# Changing a nanobody against a bacterial HEAT repeat protein

The target was a bacterial HEAT repeat protein, or possibly one domain of it: MVEVVMDPARIGRLAKALAFICGKDHPTTVALQTAAESGTERDIQKARALFVKLKPGERQAALSMLSE

The binder began as this nanobody: QWQLVESGGGLVQAGGSLRLSCTASGFAVRDYFSGWYRQTAGNEREWVAFIFRSGRTLYADSVKGRFTISRDNAKNTVYLQMNSLKPEDTAVYYCATLQLGTSWDGGDAIYWGQGTPVTVSS

Structure prediction before any mutation:
Amino acid sequence: MVEVVMDPARIGRLAKALAFICGKDHPTTVALQTAAESGTERDIQKARALFVKLKPGERQAALSMLSE
Amino acid sequence: QWQLVESGGGLVQAGGSLRLSCTASGFAVRDYFSGWYRQTAGNEREWVAFIFRSGRTLYADSVKGRFTISRDNAKNTVYLQMNSLKPEDTAVYYCATLQLGTSWDGGDAIYWGQGTPVTVSS
């Protein structure tokens, strides 16, 4: 699995990609947006934990949108 | 102004094939991420296949090897070729496109078609 670099700008782009894939109200999407806004380690770790629990196809699609 | 129109849905027997089309107006499909989603009554919309600006494709596990997403830039159309259809593929299929970071006026936009129903009989 590709290690996700979790700076606020990248987290924000990941939130937008996941909103497209899973929806704006999906818990993981909301957690990513919160982490992008706050930048705190606690919020980033929560978002990471939720992101790794996504279905593999959802994770792959989101990460691929960032690399494009 | 921006519009996506799906077509090609219908009734088909299990094991059959169907090709869905999604024609865009107001923008060029080659410049954006495009995808197909499907939804059954009472359930959340689920992604089926994506095609990236580069032409790279991704598929949900449930359709890998049976469905193929493609794009014809001259016709401004995205296709979903559905083979070896099963009754569980019965759903309304939606085309969607993502405008990520290309405009200041909203940044990101997701455009949806109205849907095209597909029924796969056993």

The site was mostly helical, spanning target R13 to I21 and K55 to E68, with hydrophobic F20, I21, A61 and M65 among polar and charged neighbours. Numbering runs sequentially along each chain rather than following an antibody scheme. All structures and outcomes here were computed, not measured, and real binding may differ.

## L98T and D108M

Both changes lay in CDR3, the third binding loop. The starting design had no reliable pose, so its contacts were unknown. The variant was predicted to bind neither more strongly nor more weakly. It could not be placed either, and the start was retained.

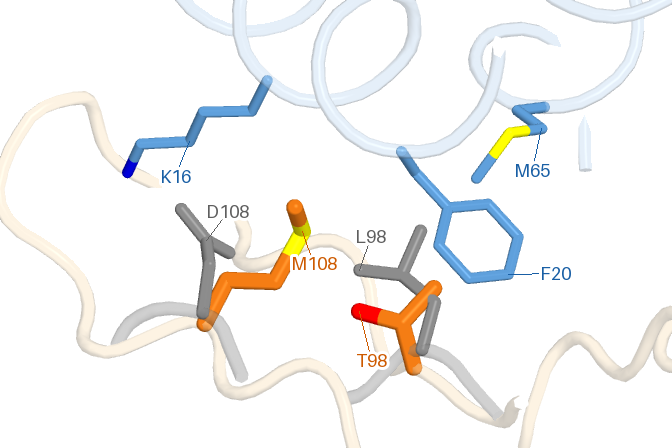
L98T and D108M near target K16, F20 and M65, with old side chains gray, new ones orange and target residues blue. In every panel, a dashed line is a polar contact in that particular model; the text follows the consensus of the predictions, so the two can differ.

## F52Y and L98F

This design added a hydroxyl in CDR2 and a ring in CDR3, again with no known contacts. It was dropped, with worse predicted binding. Its pose remained uncertain and offered no explanation.

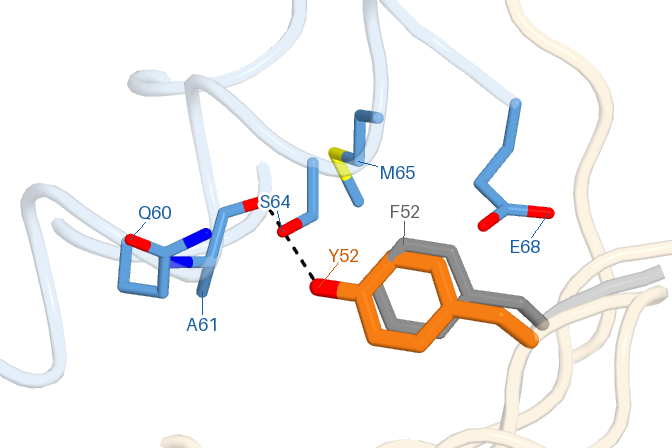
F52Y near target S64, M65 and E68.

## F52L and G107E

Leucine replaced the CDR2 ring and glutamate a CDR3 glycine in the still unplaced binder. The pair greatly strengthened predicted binding, giving the best design so far. A pose emerged, with L52 against target S64 and E68, and E107 grazing target K16. Leucine's closer contact suggests that it mattered more, though neither change was tested alone.

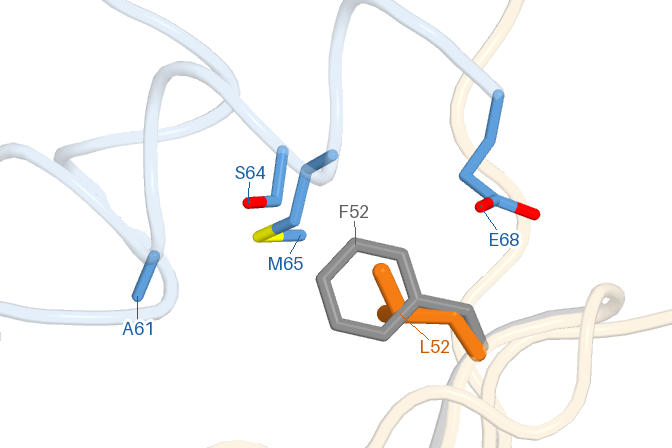
F52L near target S64, M65 and E68.

## L52F and D108E

L52 lay against target S64 and E68, and D108 in CDR3 against target F20. Built from the best design so far, this variant was a far weaker predicted binder. F52 additionally reached target M65, while E108 moved to target K16. Extra contact need not mean better fit, and the ring may have been too bulky.

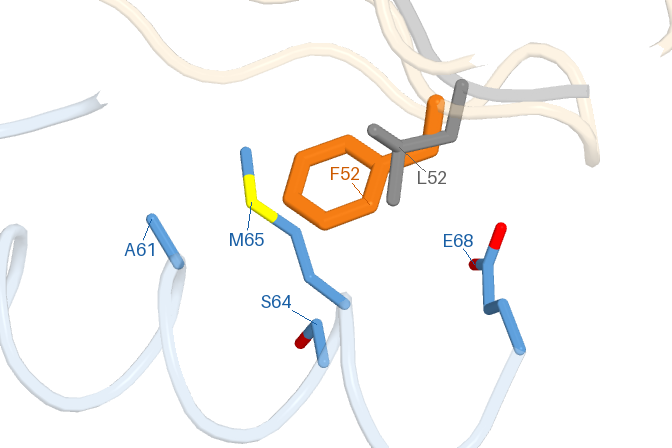
L52F near target S64, M65 and E68.

## F33K and F50E

F33 in CDR1 touched target M65 and E68, and F50 in CDR2 touched target F20 and M65. The variant was discarded, with far worse predicted binding. No dependable pose remained, probably because burying charges against hydrophobic side chains is costly.

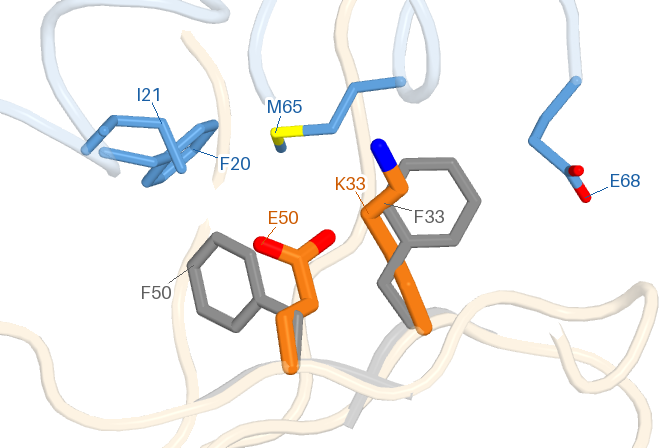
F33K and F50E laid onto the earlier pose, near target F20, I21, M65 and E68.

## L58M and E107L

L58 in CDR2 rested on target A61 and S64, while E107 brushed target K16. The changes weakened predicted binding. M58 also reached target Q60, but L107 had no lasting contact. Hydrogen bonds from binder R53 to target E68 and binder R56 to target S64 disappeared, a plausible cause.

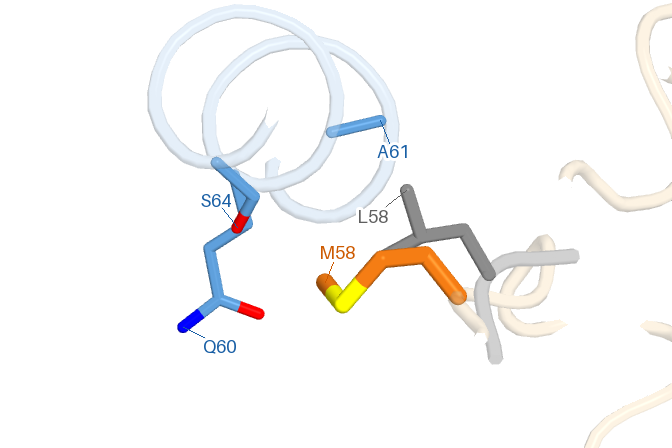
L58M near target Q60, A61 and S64.

## D105S and G106I

In CDR3, D105 skimmed target K16, to which the G106 backbone hydrogen-bonded. The variant was modelled as the weaker binder. S105 still skimmed that lysine, and I106 packed against target K16 and A19 without the hydrogen bond. Although packing grew elsewhere, the loop may have needed glycine's flexibility.

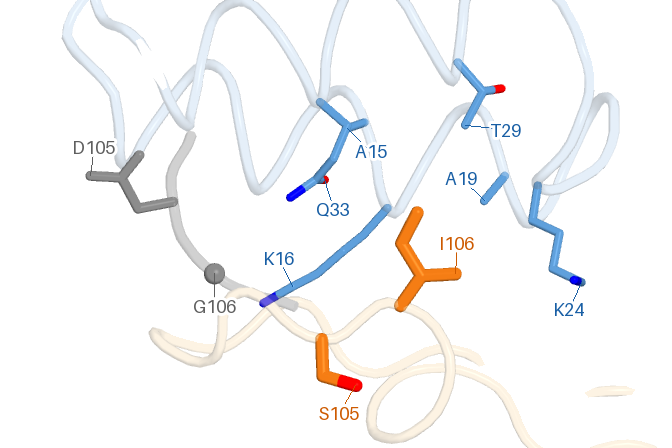
D105S and G106I near target K16 and A19, with the old binder laid onto the new pose.

## S54N and A109T

S54 in CDR2 hydrogen-bonded to target E68 through both backbone and side chain, and A109 in CDR3 grazed target F20. This design was dropped, as it was expected to bind far worse. Its pose became uncertain. The longer asparagine may have spoiled serine's bonding geometry, though threonine could also have contributed.

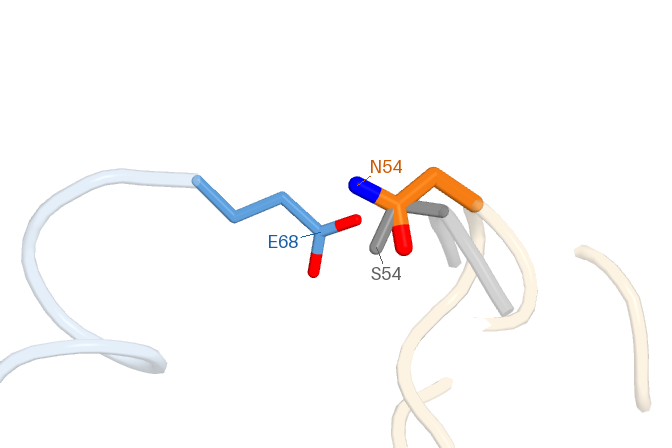
S54N beside target E68.

## T102W and S103Q

Both CDR3 residues lightly touched target R13, and S103 also brushed target K16. Enlarging them weakened predicted binding. The pose shifted, leaving W102 just reaching target E68 and Q103 without a steady partner. The added bulk may have displaced the loop.

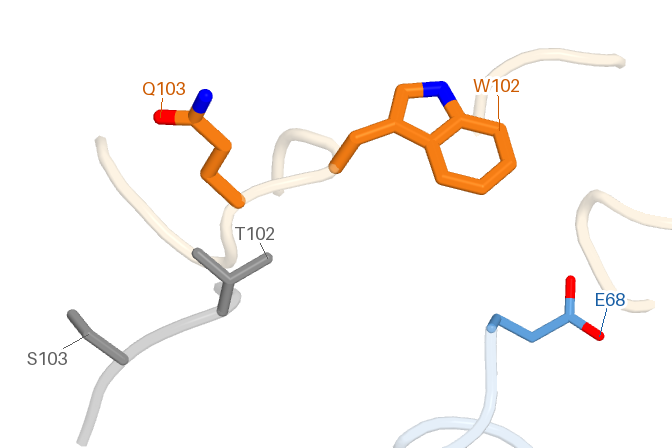
T102W and S103Q with target E68, the old binder laid onto the new pose.

## R53L and W104S

R53 in CDR2 hydrogen-bonded with target E68. W104 in CDR3 lay against target G12, Q33 and A36, its backbone bonded to target K16. The variant's predicted binding was about the same, and it was not kept. L53 only grazed target E68 and S104 had no stable contact, suggesting that the lost interactions contributed little here.

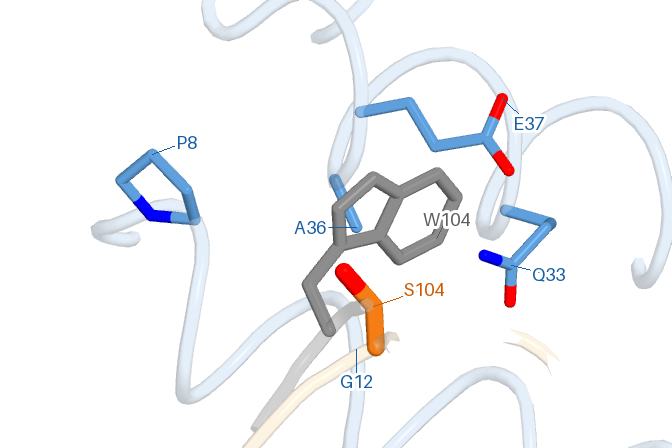
W104S near target G12, Q33 and A36, with the old binder laid onto the new pose.

## R53P and R56K

These CDR2 arginines hydrogen-bonded to target E68 and S64, respectively. The variant was kept as the best design so far, with better predicted binding. P53 packed against target E68, while K56 preserved the bond to target S64 and also packed there. Proline may have steadied the loop, or lysine may have fitted more closely.

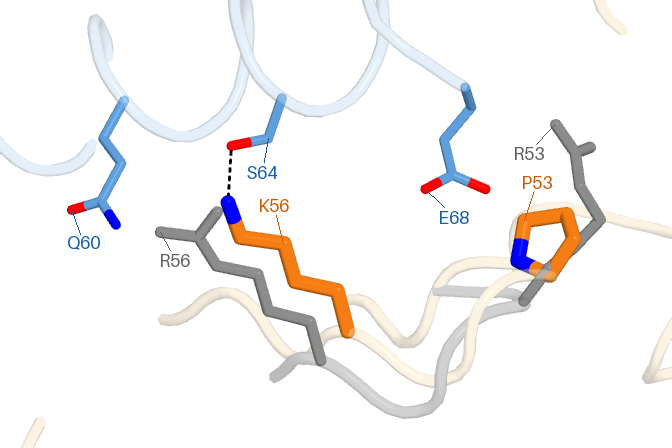
R53P and R56K near target Q60, S64 and E68.

## L52Y and Y59L

In CDR2, L52 met target S64 and E68, and Y59 skimmed target G57. The changes greatly weakened predicted binding. Y52 added contact with target M65 and a hydrogen bond to the target A61 backbone, but the pose shifted, L59 had no steady partner and binder W47 left target A61. Again, a ring at position 52 seemed to fit poorly.

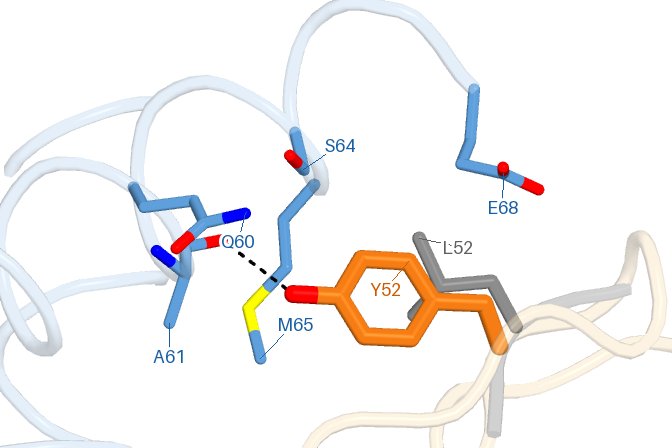
L52Y near target A61, S64, M65 and E68.

## P53L and W104S

P53 rested on target E68, while W104 now only brushed target R13 and K16. This variant was the weaker predicted binder. The L53 backbone hydrogen-bonded to target E68, and S104 grazed target K16. Since the same two residues had been tolerated earlier, losing proline was the likelier cause.

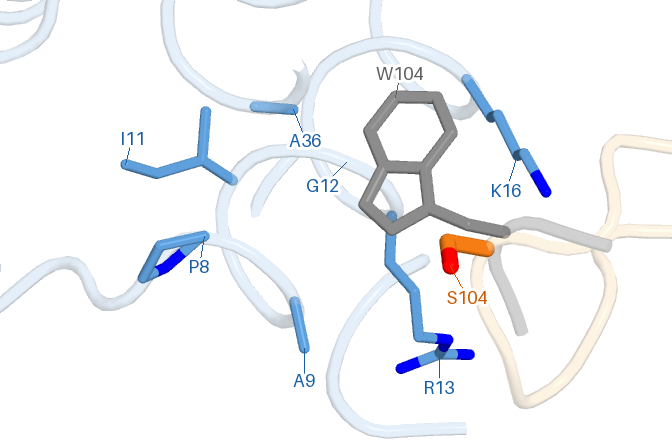
W104S near target G12, R13 and K16.

## F33Y and L52D

F33 contacted target M65 and E68, and L52 target S64 and E68. The design was set aside, with far worse computed binding. Y33 kept only target M65, D52 had no stable contact, and binder P53 lost target E68. Repulsion between the new aspartate and that glutamate is a reasonable explanation.

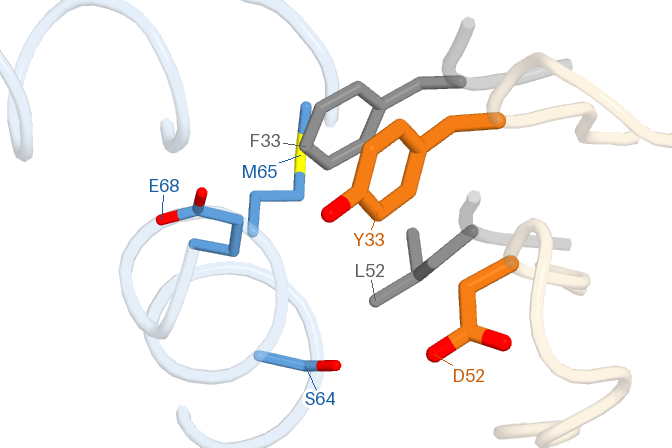
F33Y and L52D near target S64, M65 and E68.

## F33M and P53Y

F33 and P53 both lay against target E68, with F33 also on target M65. Replacing them weakened predicted binding. M33 retained only target M65, and the Y53 backbone bonded to target E68. Losing either the broad phenyl ring or proline's rigidity could account for this.

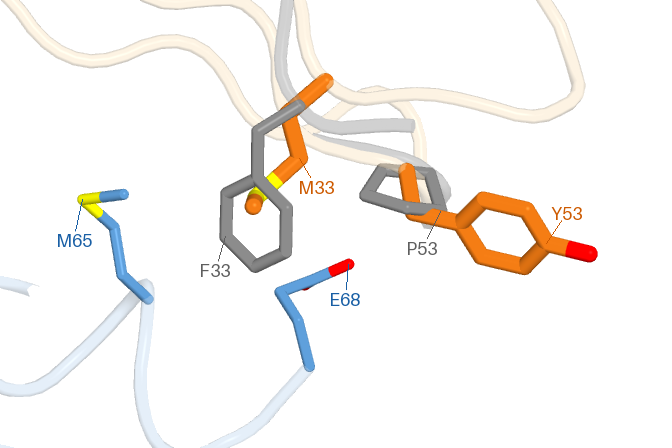
F33M and P53Y near target M65 and E68.

## F50M and G101D

F50 covered target F20, I21 and M65, while G101 in CDR3 had no steady contact. The variant was the stronger predicted binder and became the best design so far. M50 kept the same partners, and D101 found none. Binder F33 gained target F20, and framework W47 gained target G57 and E58, so flexible methionine may have let its neighbours settle. An unfavourable approach of binder E44 to target D25 also vanished, but that had happened in poorer designs too.

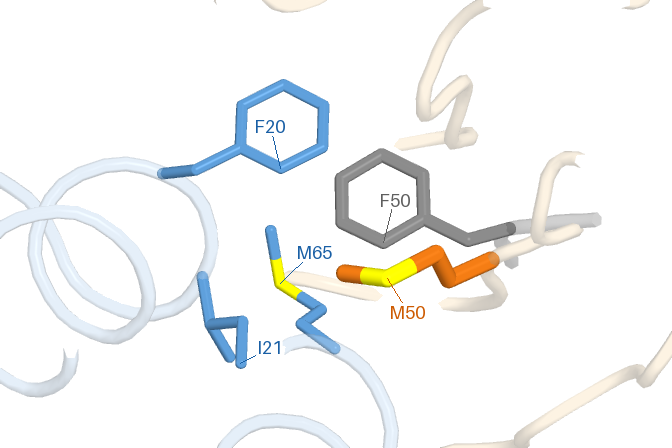
F50M near target F20, I21 and M65.

## A96I and L98F

In CDR3, A96 grazed target F20 and L98 packed against it. The variant was dropped for worse predicted binding. Both larger residues met target F20, and F98 reached target M65, but the pose shifted and binder F33 and W47 lost their recent gains. The patch was probably overfilled.

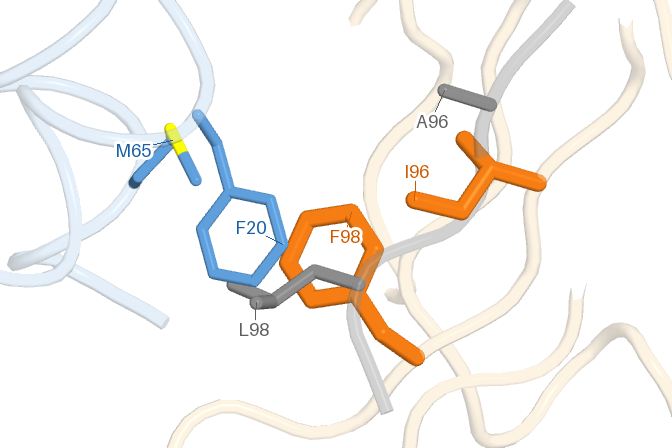
A96I and L98F near target F20 and M65.

## W104L and D108E

W104 now spread across target R13, K16, A17, M65 and L66, and D108 touched target K16. The changes left predicted binding about as it was and were not carried forward. L104 kept target R13, M65 and L66, while E108 added a salt bridge to target K24. That gain may have offset lost packing, including binder Y37 on target F20.

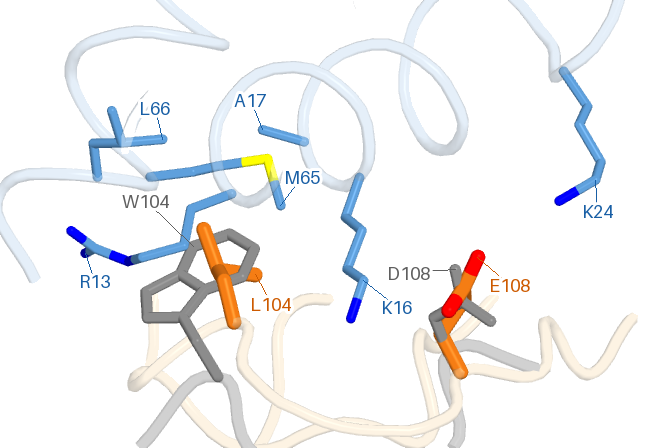
W104L and D108E near target R13, K16, K24, M65 and L66.

## The final design and what the target favours

The best design overall carried F50M, F52L, R53P, R56K, G101D and G107E: QWQLVESGGGLVQAGGSLRLSCTASGFAVRDYFSGWYRQTAGNEREWVAMILPSGKTLYADSVKGRFTISRDNAKNTVYLQMNSLKPEDTAVYYCATLQLDTSWDGEDAIYWGQGTPVTVSS

It was predicted to bind far better than the start, with a confidently modelled interface.

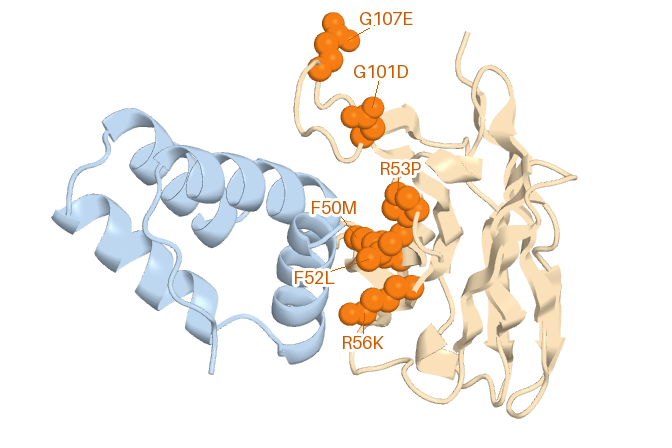
The final complex, with the target pale blue, the binder pale orange and side chains that differ from the start as orange spheres.

The predictions favour hydrophobic cover for target F20, I21, A61 and M65, supplied by the binder's aromatic F33, Y37 and W47, flexible M50, and aliphatic L58, L98 and I110. Near target S64 and E68, they favour leucine at binder position 52, rigid proline at 53, a small hydrogen-bonding serine at 54 and lysine at 56. Binder W104 made broad contact but appeared replaceable.

They disfavour charges at binder positions 33 and 50, rings or aspartate at 52, and extra bulk at 96 and 98, at 102 and 103, or at 106. Because changes came in pairs, these preferences remain inferences. Across the designs, preserving the fit of the whole interface appeared to matter more than adding contacts.